# Mixed Charge, Grease and Exposed Backbone: A Nanobody Interface on an LpdD-like Domain

The target was the LpdD-like chaperone-like domain-containing protein from Candidatus Methanosuratincola, and the binder was a nanobody. The site poses a mixed chemical problem. One part is helical and carries acidic side chains beside greasy ones; another is a strand whose backbone can take part in hydrogen bonds; a nearby loop adds a positive charge. A binder must answer all three at once. The structures and the outcomes below were computed, and no laboratory measurement of affinity supports them.

Target sequence: MGITASFGKGRYRIFAEAIQAGDGIIVYVGGGERPHIGGFSLSDPPASAVSFSIPLHKDFVVSHQVSEKVSRATGKRCLAVSGIHVENATKEEISMLVNNALACTDILIELMREAGLSSTASTSPTS

Starting nanobody sequence: QVQLVESGGGPVEAGGSLRLSCAASGRTSSKSFSAWFRQAPGKEREFLSVLTRRGIPLSIADSVKGRFTMSRDPAKITVYLQMNGLKPEDTAVYYCAARSARRYSDNFPEEDFYDWGQGTQVTVSS

Backbone model:
Amino acid sequence: MGITASFGKGRYRIFAEAIQAGDGIIVYVGGGERPHIGGFSLSDPPASAVSFSIPLHKDFVVSHQVSEKVSRATGKRCLAVSGIHVENATKEEISMLVNNALACTDILIELMREAGLSSTASTSPTS
Amino acid sequence: QVQLVESGGGPVEAGGSLRLSCAASGRTSSKSFSAWFRQAPGKEREFLSVLTRRGIPLSIADSVKGRFTMSRDPAKITVYLQMNGLKPEDTAVYYCAARSARRYSDNFPEEDFYDWGQGTQVTVSS
Repeated sequence: MGITASFGKGRYRIFAEAIQAGDGIIVYVGGGERPHIGGFSLSDPPASAVSFSIPLHKDFVVSHQVSEKVSRATGKRCLAVSGIHVENATKEEISMLVNNALACTDILIELMREAGLSSTASTSPTS
Repeated sequence: QVQLVESGGGPVEAGGSLRLSCAASGRTSSKSFSAWFRQAPGKEREFLSVLTRRGIPLSIADSVKGRFTMSRDPAKITVYLQMNGLKPEDTAVYYCAARSARRYSDNFPEEDFYDWGQGTQVTVSS
């Protein structure tokens, strides 16, 4: 099922991939200079996300937002894993990386709608 | 296997408008992202815009933002590029292209697009 998006240039480039996991979705969002596993969040609507991160990393902030966005859009449980790193990133660079990660997520959501994976949204009579 | 045919090119005066069409057919025509590219003489092919199969615009190049609009006719498998405020710099062969809807990259490498039309020439006179 792998649906992919990428956004940004050079050391600010972010990759995201969504994989269907039964009736749920797994999303990896990674990039920068050193993609890794820095944190994860699980959203299971209608419940709020639960997040974990590796110490000294803020990846759970990204994974939290990603899991909630995807779950809200699809109506499905979403596990989001994030791993974005730029050495000695400034606050402006961190903001750019976060924005690129969320842009990837918005694109993944649109791609999932195109593929018919938005079961809650698909209850609309117009589609 | 998507077949793409562009039309609507030709000469136009600077400041004028043209609407290009891309007729898409085949078993994947309704499942592909549609894009426009152009290639001016002596230059590399330049990405212009991309649209989902449902007609949602995902990106447009800064060089044409505000002047060019991409759209799709949902009743027909036709994609349009409305070009307004044309400049001599817009002179190029315009190509429509298609790719799988399962992948997006904001640098739009040509290698990600598997189906291409033959191109239609747009010539903007000063």

Residues are numbered sequentially along each chain, not by an antibody scheme. In the starting model, the binder's CDR2 faced the target's helix. Thr52, Arg53 and Arg54 gathered around the target's Glu114, while Ile56 and Leu58 lay against its Glu110. Phe33 of CDR1 rested on the target's Leu111 and Glu114. CDR3 ran along the target's strand: Arg102, Tyr104 and Asp106 shared backbone hydrogen bonds with Thr4 and Ser6, and Asp106 also formed a salt bridge with the target's Arg13.

Each step below made one substitution in the running best, which was at first the starting design.

## 1. Step 1: S105T

The first substitution, S105T, exchanged one small hydroxyl-bearing residue for another in the binder's CDR3. It was predicted to destabilize the complex, and Ser105 was kept.

Ser105 had hydrogen-bonded to the target's Ser6 and Arg13. The model of the threonine variant was too uncertain to show which of these bonds survived. Threonine keeps the hydroxyl but adds a methyl group, so the extra bulk may have been unwelcome here.

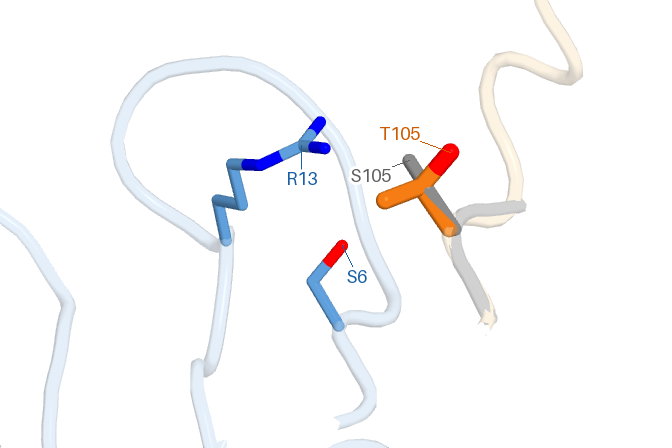
Close-up of S105T, with the old side chain in gray, the new one in orange and the target's Ser6 and Arg13 in blue. The close-ups each come from a single predicted structure, whose polar contacts are dashed; some don't hold up in repeat predictions, and the text doesn't count them.

## 2. Step 2: R102L

R102L replaced a long, positively charged side chain in CDR3 with a shorter, greasy one. The variant came out far behind in the prediction, and Arg102 stayed.

The arginine side chain had hydrogen-bonded to the backbone of the target's Met1 and lain against Ile3, while the residue's own backbone paired with that of Thr4. No dependable placement was obtained for Leu102. Leucine can offer a greasy surface to Ile3, but its side chain cannot form a hydrogen bond, which probably contributed to the loss.

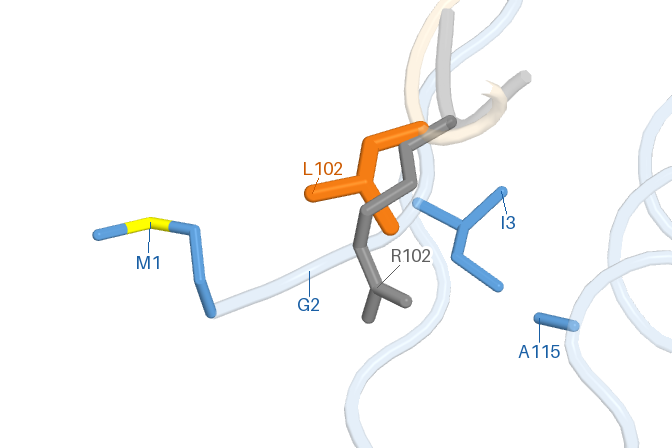
Close-up of R102L, showing the target's Met1, Gly2, Ile3 and Ala115.

## 3. Step 3: R103Q

One residue along CDR3, R103Q removed a positive charge while keeping a polar side chain. The prediction put the variant level with the running best, so the substitution was not carried forward.

Arg103 had only grazed the target's Thr4 and Leu111, and Gln103 did the same. With so little contact before or after, the charge at this position seems to have mattered little to the modelled interface.

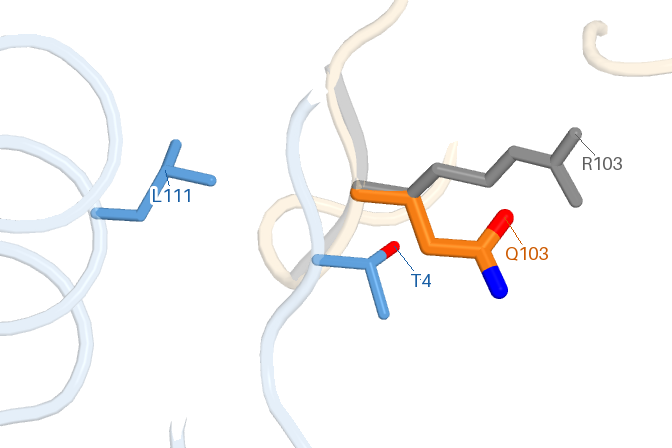
Close-up of R103Q, showing the target's Thr4 and Leu111.

## 4. Step 4: R54K

R54K moved to CDR2 and exchanged one positively charged residue for another. It came out behind in the prediction, and Arg54 was retained.

Arg54 had donated no listed side-chain bond: its backbone hydrogen-bonded to the target's Glu114, and its side chain packed against the same residue. The lysine variant could not be placed with confidence. Since lysine preserves the charge, charge alone does not appear to be enough; arginine's larger, flatter end group may have suited the packing better.

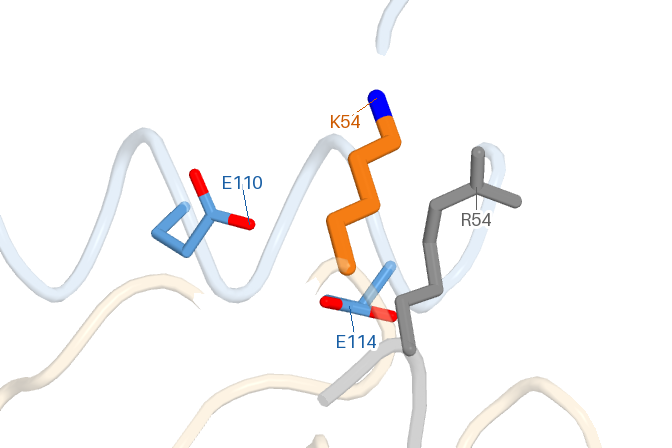
Close-up of R54K, showing the target's Glu110 and Glu114.

## 5. Step 5: L58I

L58I, also in CDR2, kept the side chain greasy and the same size but changed where it branches. The substitution was predicted to destabilize the complex, so Leu58 remained.

Leu58 had packed against the target's Glu110, presumably through the carbon-rich part of that acidic side chain. The contacts of Ile58 could not be read reliably. Because greasiness and size were both conserved, the difference in side-chain shape is the likeliest reason for the setback.

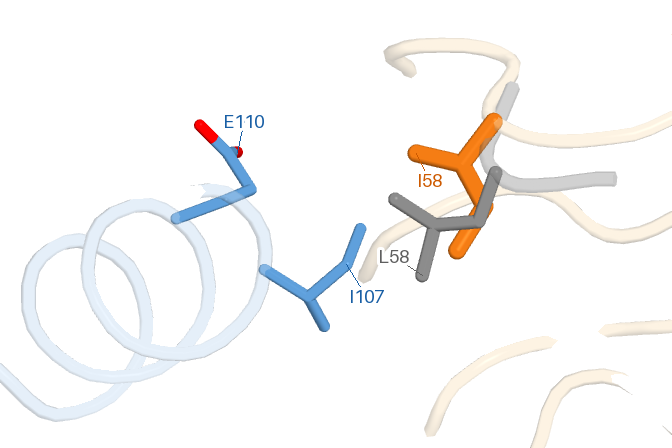
Close-up of L58I, showing the target's Ile107 and Glu110.

## 6. Step 6: R102F

R102F returned to the CDR3 position examined in step 2, this time with a large aromatic side chain in place of arginine. The variant fell behind the running best, though less severely than R102L had, and Arg102 was kept again.

The contacts at stake were the same: the side-chain hydrogen bond to the backbone of the target's Met1, the packing on Ile3 and the backbone pairing with Thr4. The model did not settle on a clear position for Phe102. Like leucine, phenylalanine cannot replace a side-chain hydrogen bond, and its added bulk evidently did not make up for that in the prediction.

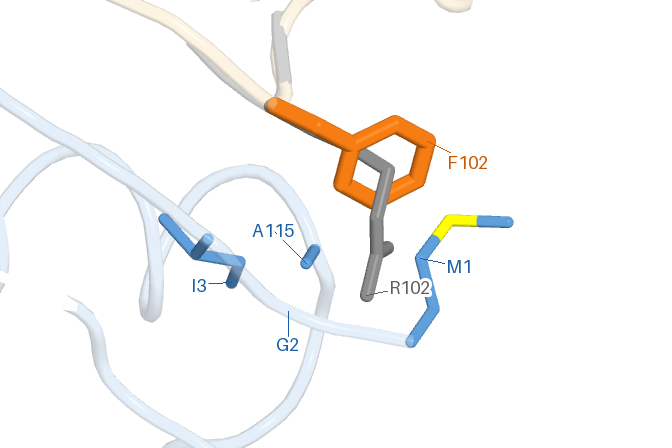
Close-up of R102F, showing the target's Met1, Gly2, Ile3 and Ala115.

## 7. Step 7: R54N

R54N tested the CDR2 position of step 4 with a short, neutral, polar side chain. This too was predicted to destabilize the complex, and the running best did not change.

Arg54 had packed on the target's Glu114 and reached it with a backbone hydrogen bond. The asparagine variant had no firm placement, so the fate of that bond is unknown. Asparagine is much smaller than arginine and has no charge to set against an acidic neighbour. Taken with the lysine result, this suggests that arginine's size and shape counted as well as its charge.

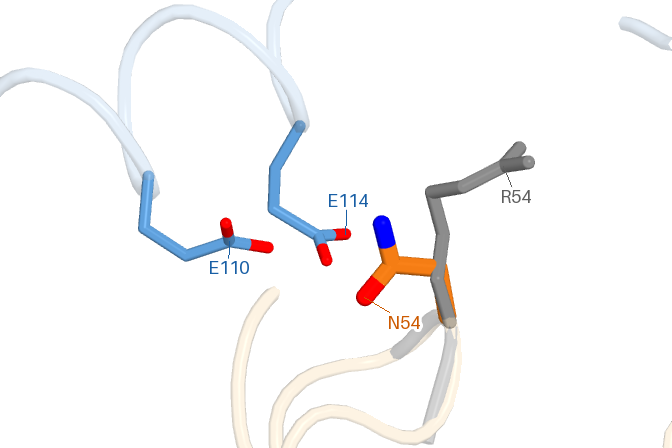
Close-up of R54N, with the variant laid onto the earlier design's pose and the target's Glu110 and Glu114 shown.

## 8. Step 8: Y104V

Y104V replaced a large aromatic residue in the middle of CDR3 with a small, greasy one. The variant came out far behind in the prediction, and Tyr104 stayed in place.

Tyr104 had paired through its backbone with the target's Thr4 and Ser6, while its side chain covered Ala5 and Ile107. Any residue could in principle supply the backbone bonds, but valine has no ring and much less surface to offer. That lost surface is a reasonable explanation, although the variant's own contacts were not resolved.

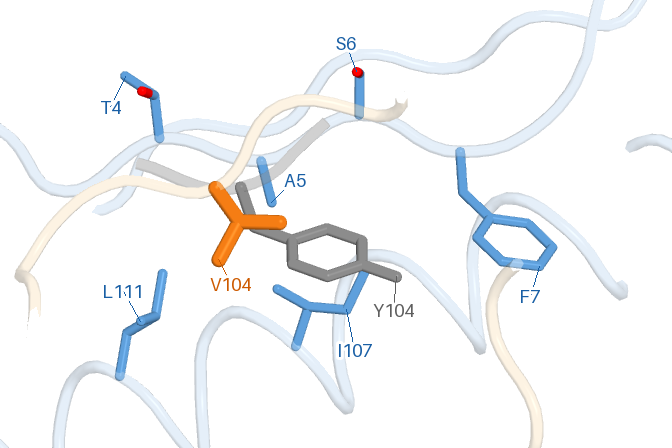
Close-up of Y104V, showing the target's Thr4, Ala5, Ser6, Phe7, Ile107 and Leu111.

## 9. Step 9: I56K

I56K introduced a positive charge into CDR2 in place of a greasy side chain. It was predicted to stabilize the complex and came out plainly ahead, so Lys56 was carried forward into the running best.

Ile56 had packed on the target's Glu110 without answering its negative charge. Lys56 kept that packing and added a salt bridge with the same glutamate. The pairing of opposite charges is the most likely source of the predicted gain.

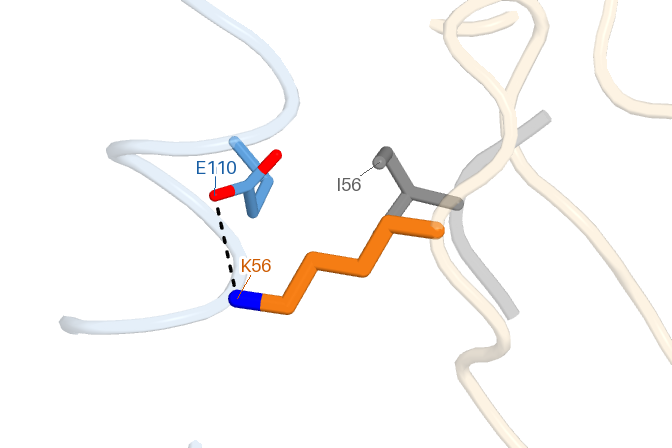
Close-up of I56K, showing the target's Glu110.

## 10. Step 10: R102L

R102L was tried again, now alongside Lys56. It came out behind in the prediction once more, by a smaller margin than in step 2, and Arg102 was retained.

In the new running best, Arg102 packed on the target's Ile3 and paired with the backbone of Thr4, but its earlier hydrogen bond to Met1 was no longer present. Leu102 kept the backbone pairing and lost the packing on Ile3. The shorter leucine side chain probably covered the strand less well than arginine did.

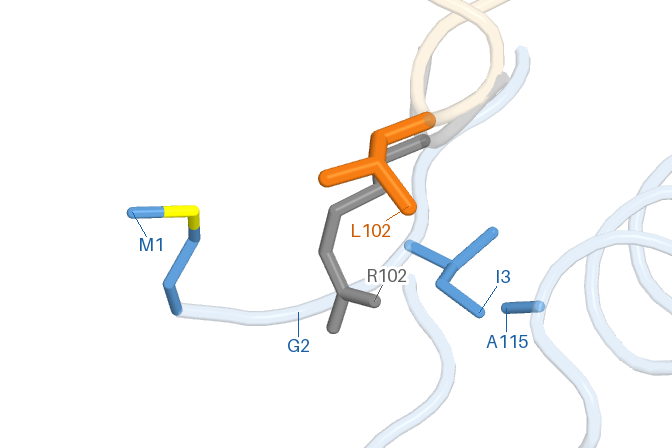
Close-up of R102L in the design carrying Lys56, showing the target's Met1, Gly2, Ile3 and Ala115.

## 11. Step 11: L58F

L58F enlarged the greasy CDR2 side chain examined in step 5 and made it aromatic. The substitution was predicted to destabilize the complex strongly, and Leu58 was kept.

In the running best, Leu58 made only marginal contact with the target's Ile107, so the size of the penalty is not explained by contacts lost. The phenylalanine variant was not placed reliably either. Its greater bulk may have been hard to accommodate, but this remains a tentative reading.

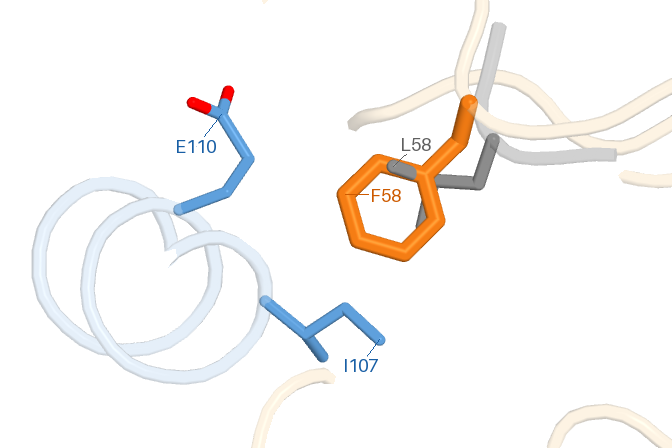
Close-up of L58F, showing the target's Ile107 and Glu110.

## 12. Step 12: T52N

T52N exchanged one small polar residue in CDR2 for another, replacing a hydroxyl and a methyl group with an amide. The result was a large predicted loss, and Thr52 remained.

Thr52 had both hydrogen-bonded to the target's Glu114 and packed against it. Asparagine can also form hydrogen bonds, so polarity by itself did not preserve the predicted advantage. Its different size and shape may have disturbed the fit, but the uncertain model of the variant cannot confirm this.

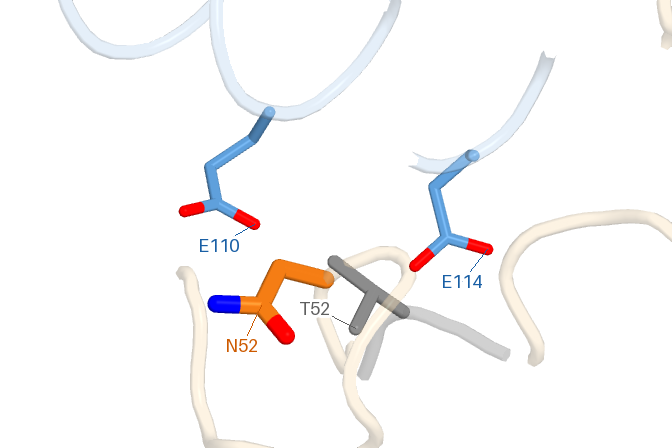
Close-up of T52N, with the variant laid onto the earlier design's pose and the target's Glu110 and Glu114 shown.

## 13. Step 13: D106E

D106E kept the negative charge at this CDR3 position but lengthened the side chain. The variant came out far behind in the prediction, so Asp106 was retained.

Asp106 had been heavily engaged. It formed a salt bridge with the target's Arg13, its side chain hydrogen-bonded to the backbone of Gly8, it packed on Phe7, and its backbone paired with Ser6. Glutamate could not be positioned with confidence. As the charge was unchanged, the extra length is the probable cause: several contacts had to be met from one short side chain.

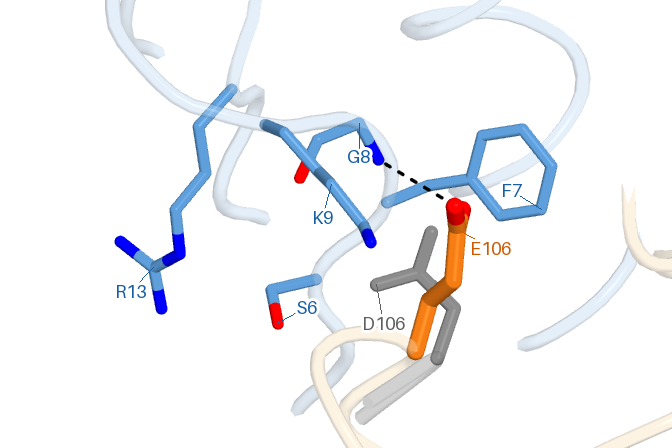
Close-up of D106E, showing the target's Ser6, Phe7, Gly8, Lys9 and Arg13.

## 14. Step 14: S105T

S105T was repeated in the design that carried Lys56. As in step 1, it was predicted to destabilize the complex, and Ser105 stayed.

The serine still hydrogen-bonded to the target's Ser6 and Arg13, and the threonine variant again lacked a clear placement. The repeated result fits the earlier inference that an added methyl group was poorly tolerated, even with the hydroxyl preserved.

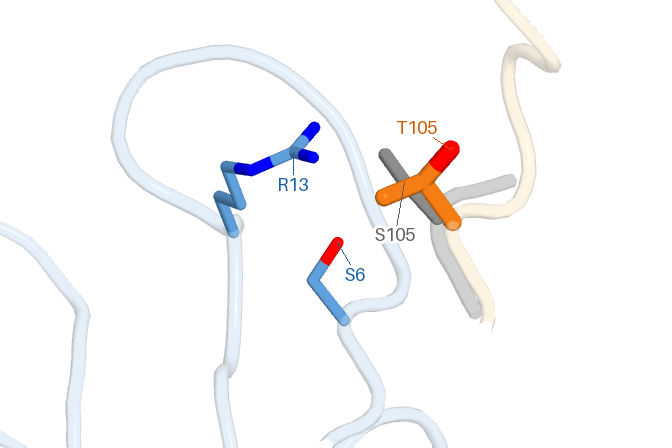
Close-up of S105T in the design carrying Lys56, showing the target's Ser6 and Arg13.

## 15. Step 15: S100H

S100H put a larger, ring-bearing side chain in place of a small one, in a part of CDR3 away from the target. It came out far ahead in the prediction, and His100 joined Lys56 in the running best.

The contacts do not explain this result. Neither Ser100 nor His100 made a lasting contact with the target. Elsewhere, Tyr104 lost its packing on the target's Ala5, and Ser105 lost its hydrogen bond to Arg13. An effect within the loop itself is possible, but nothing in the contacts demonstrates one.

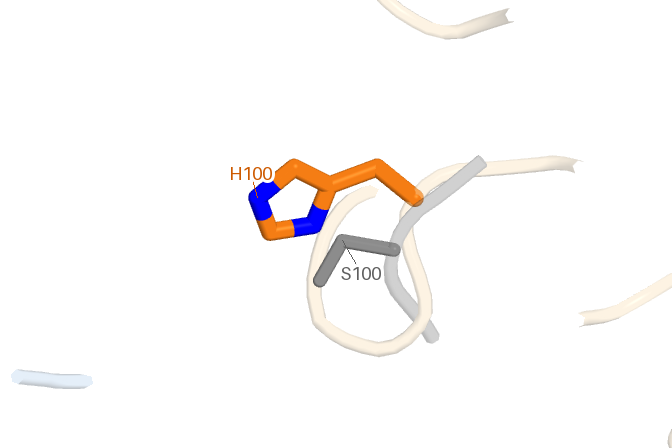
Close-up of S100H, with no target residue close enough to be drawn.

## 16. Step 16: L58A

L58A cut the CDR2 leucine back to a single methyl group. The substitution was predicted to destabilize the complex strongly, and it was not carried forward.

Leu58 had packed on the target's Ile107, whereas Ala58 made no lasting contact. The change was also felt nearby: Thr52 lost its hydrogen bond and packing with the target's Glu114, and the backbone hydrogen bond from Arg53 to that residue disappeared. Alanine was probably too small to fill leucine's place.

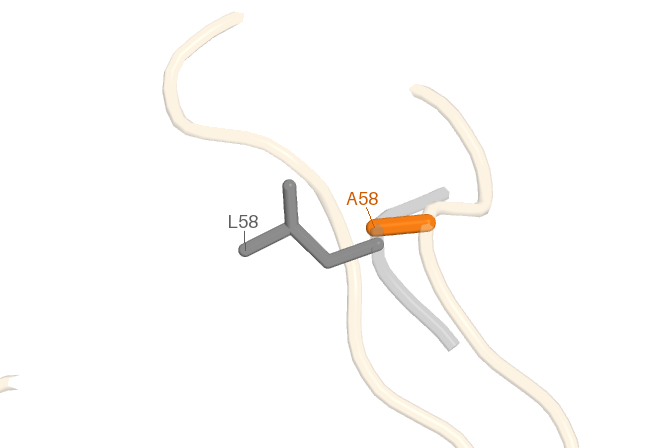
Close-up of L58A, with the old binder laid onto the new pose and no target residue close enough to be drawn.

## The final design

The overall best was the design from step 15, which differed from the start by I56K and S100H. It came out far ahead of the starting design in the prediction, though its modelled interface deserves only moderate confidence.

Final nanobody sequence: QVQLVESGGGPVEAGGSLRLSCAASGRTSSKSFSAWFRQAPGKEREFLSVLTRRGKPLSIADSVKGRFTMSRDPAKITVYLQMNGLKPEDTAVYYCAARHARRYSDNFPEEDFYDWGQGTQVTVSS

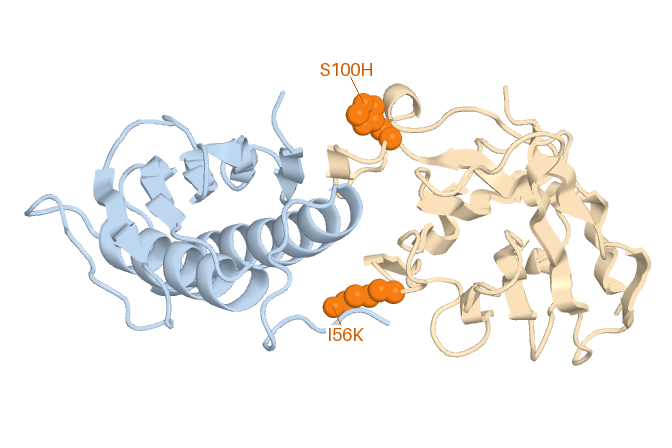
The whole final complex, with the target in pale blue, the binder in pale orange and the side chains that differ from the start as orange spheres.

## What this target wants from a binder

The predictions favor a binder that meets the target's acidic helix with positive charge and well-fitted small residues. At position 56, lysine was favored over isoleucine because, most likely, it paired with Glu110; in the final model it also sat near the target's Arg113, a like charge that could temper the benefit. Position 54 favored arginine over both lysine and asparagine, and position 52 favored threonine over asparagine. Position 58 favored leucine: isoleucine, phenylalanine and alanine all fell behind, so a greasy character alone was not sufficient.

Along the strand, the predictions favor keeping CDR3's backbone pairing with Thr4 and Ser6 and choosing side chains that fit around it. Arginine was favored at 102 over leucine and phenylalanine, a large aromatic residue at 104 over valine, serine at 105 over threonine, and aspartate at 106 over the longer glutamate. Position 103 appeared tolerant of losing its charge, at least to glutamine. Histidine at 100 was strongly favored, but without a contact to explain it, that lesson should not be generalized. Phe33 and Arg53 touched the target but were never varied, so their importance remains untested.

What the predictions warn against is treating similar residues as interchangeable. Several substitutions that kept the charge, the hydroxyl or the greasy character still came out behind, which suggests that size and shape matter here as much as chemical type.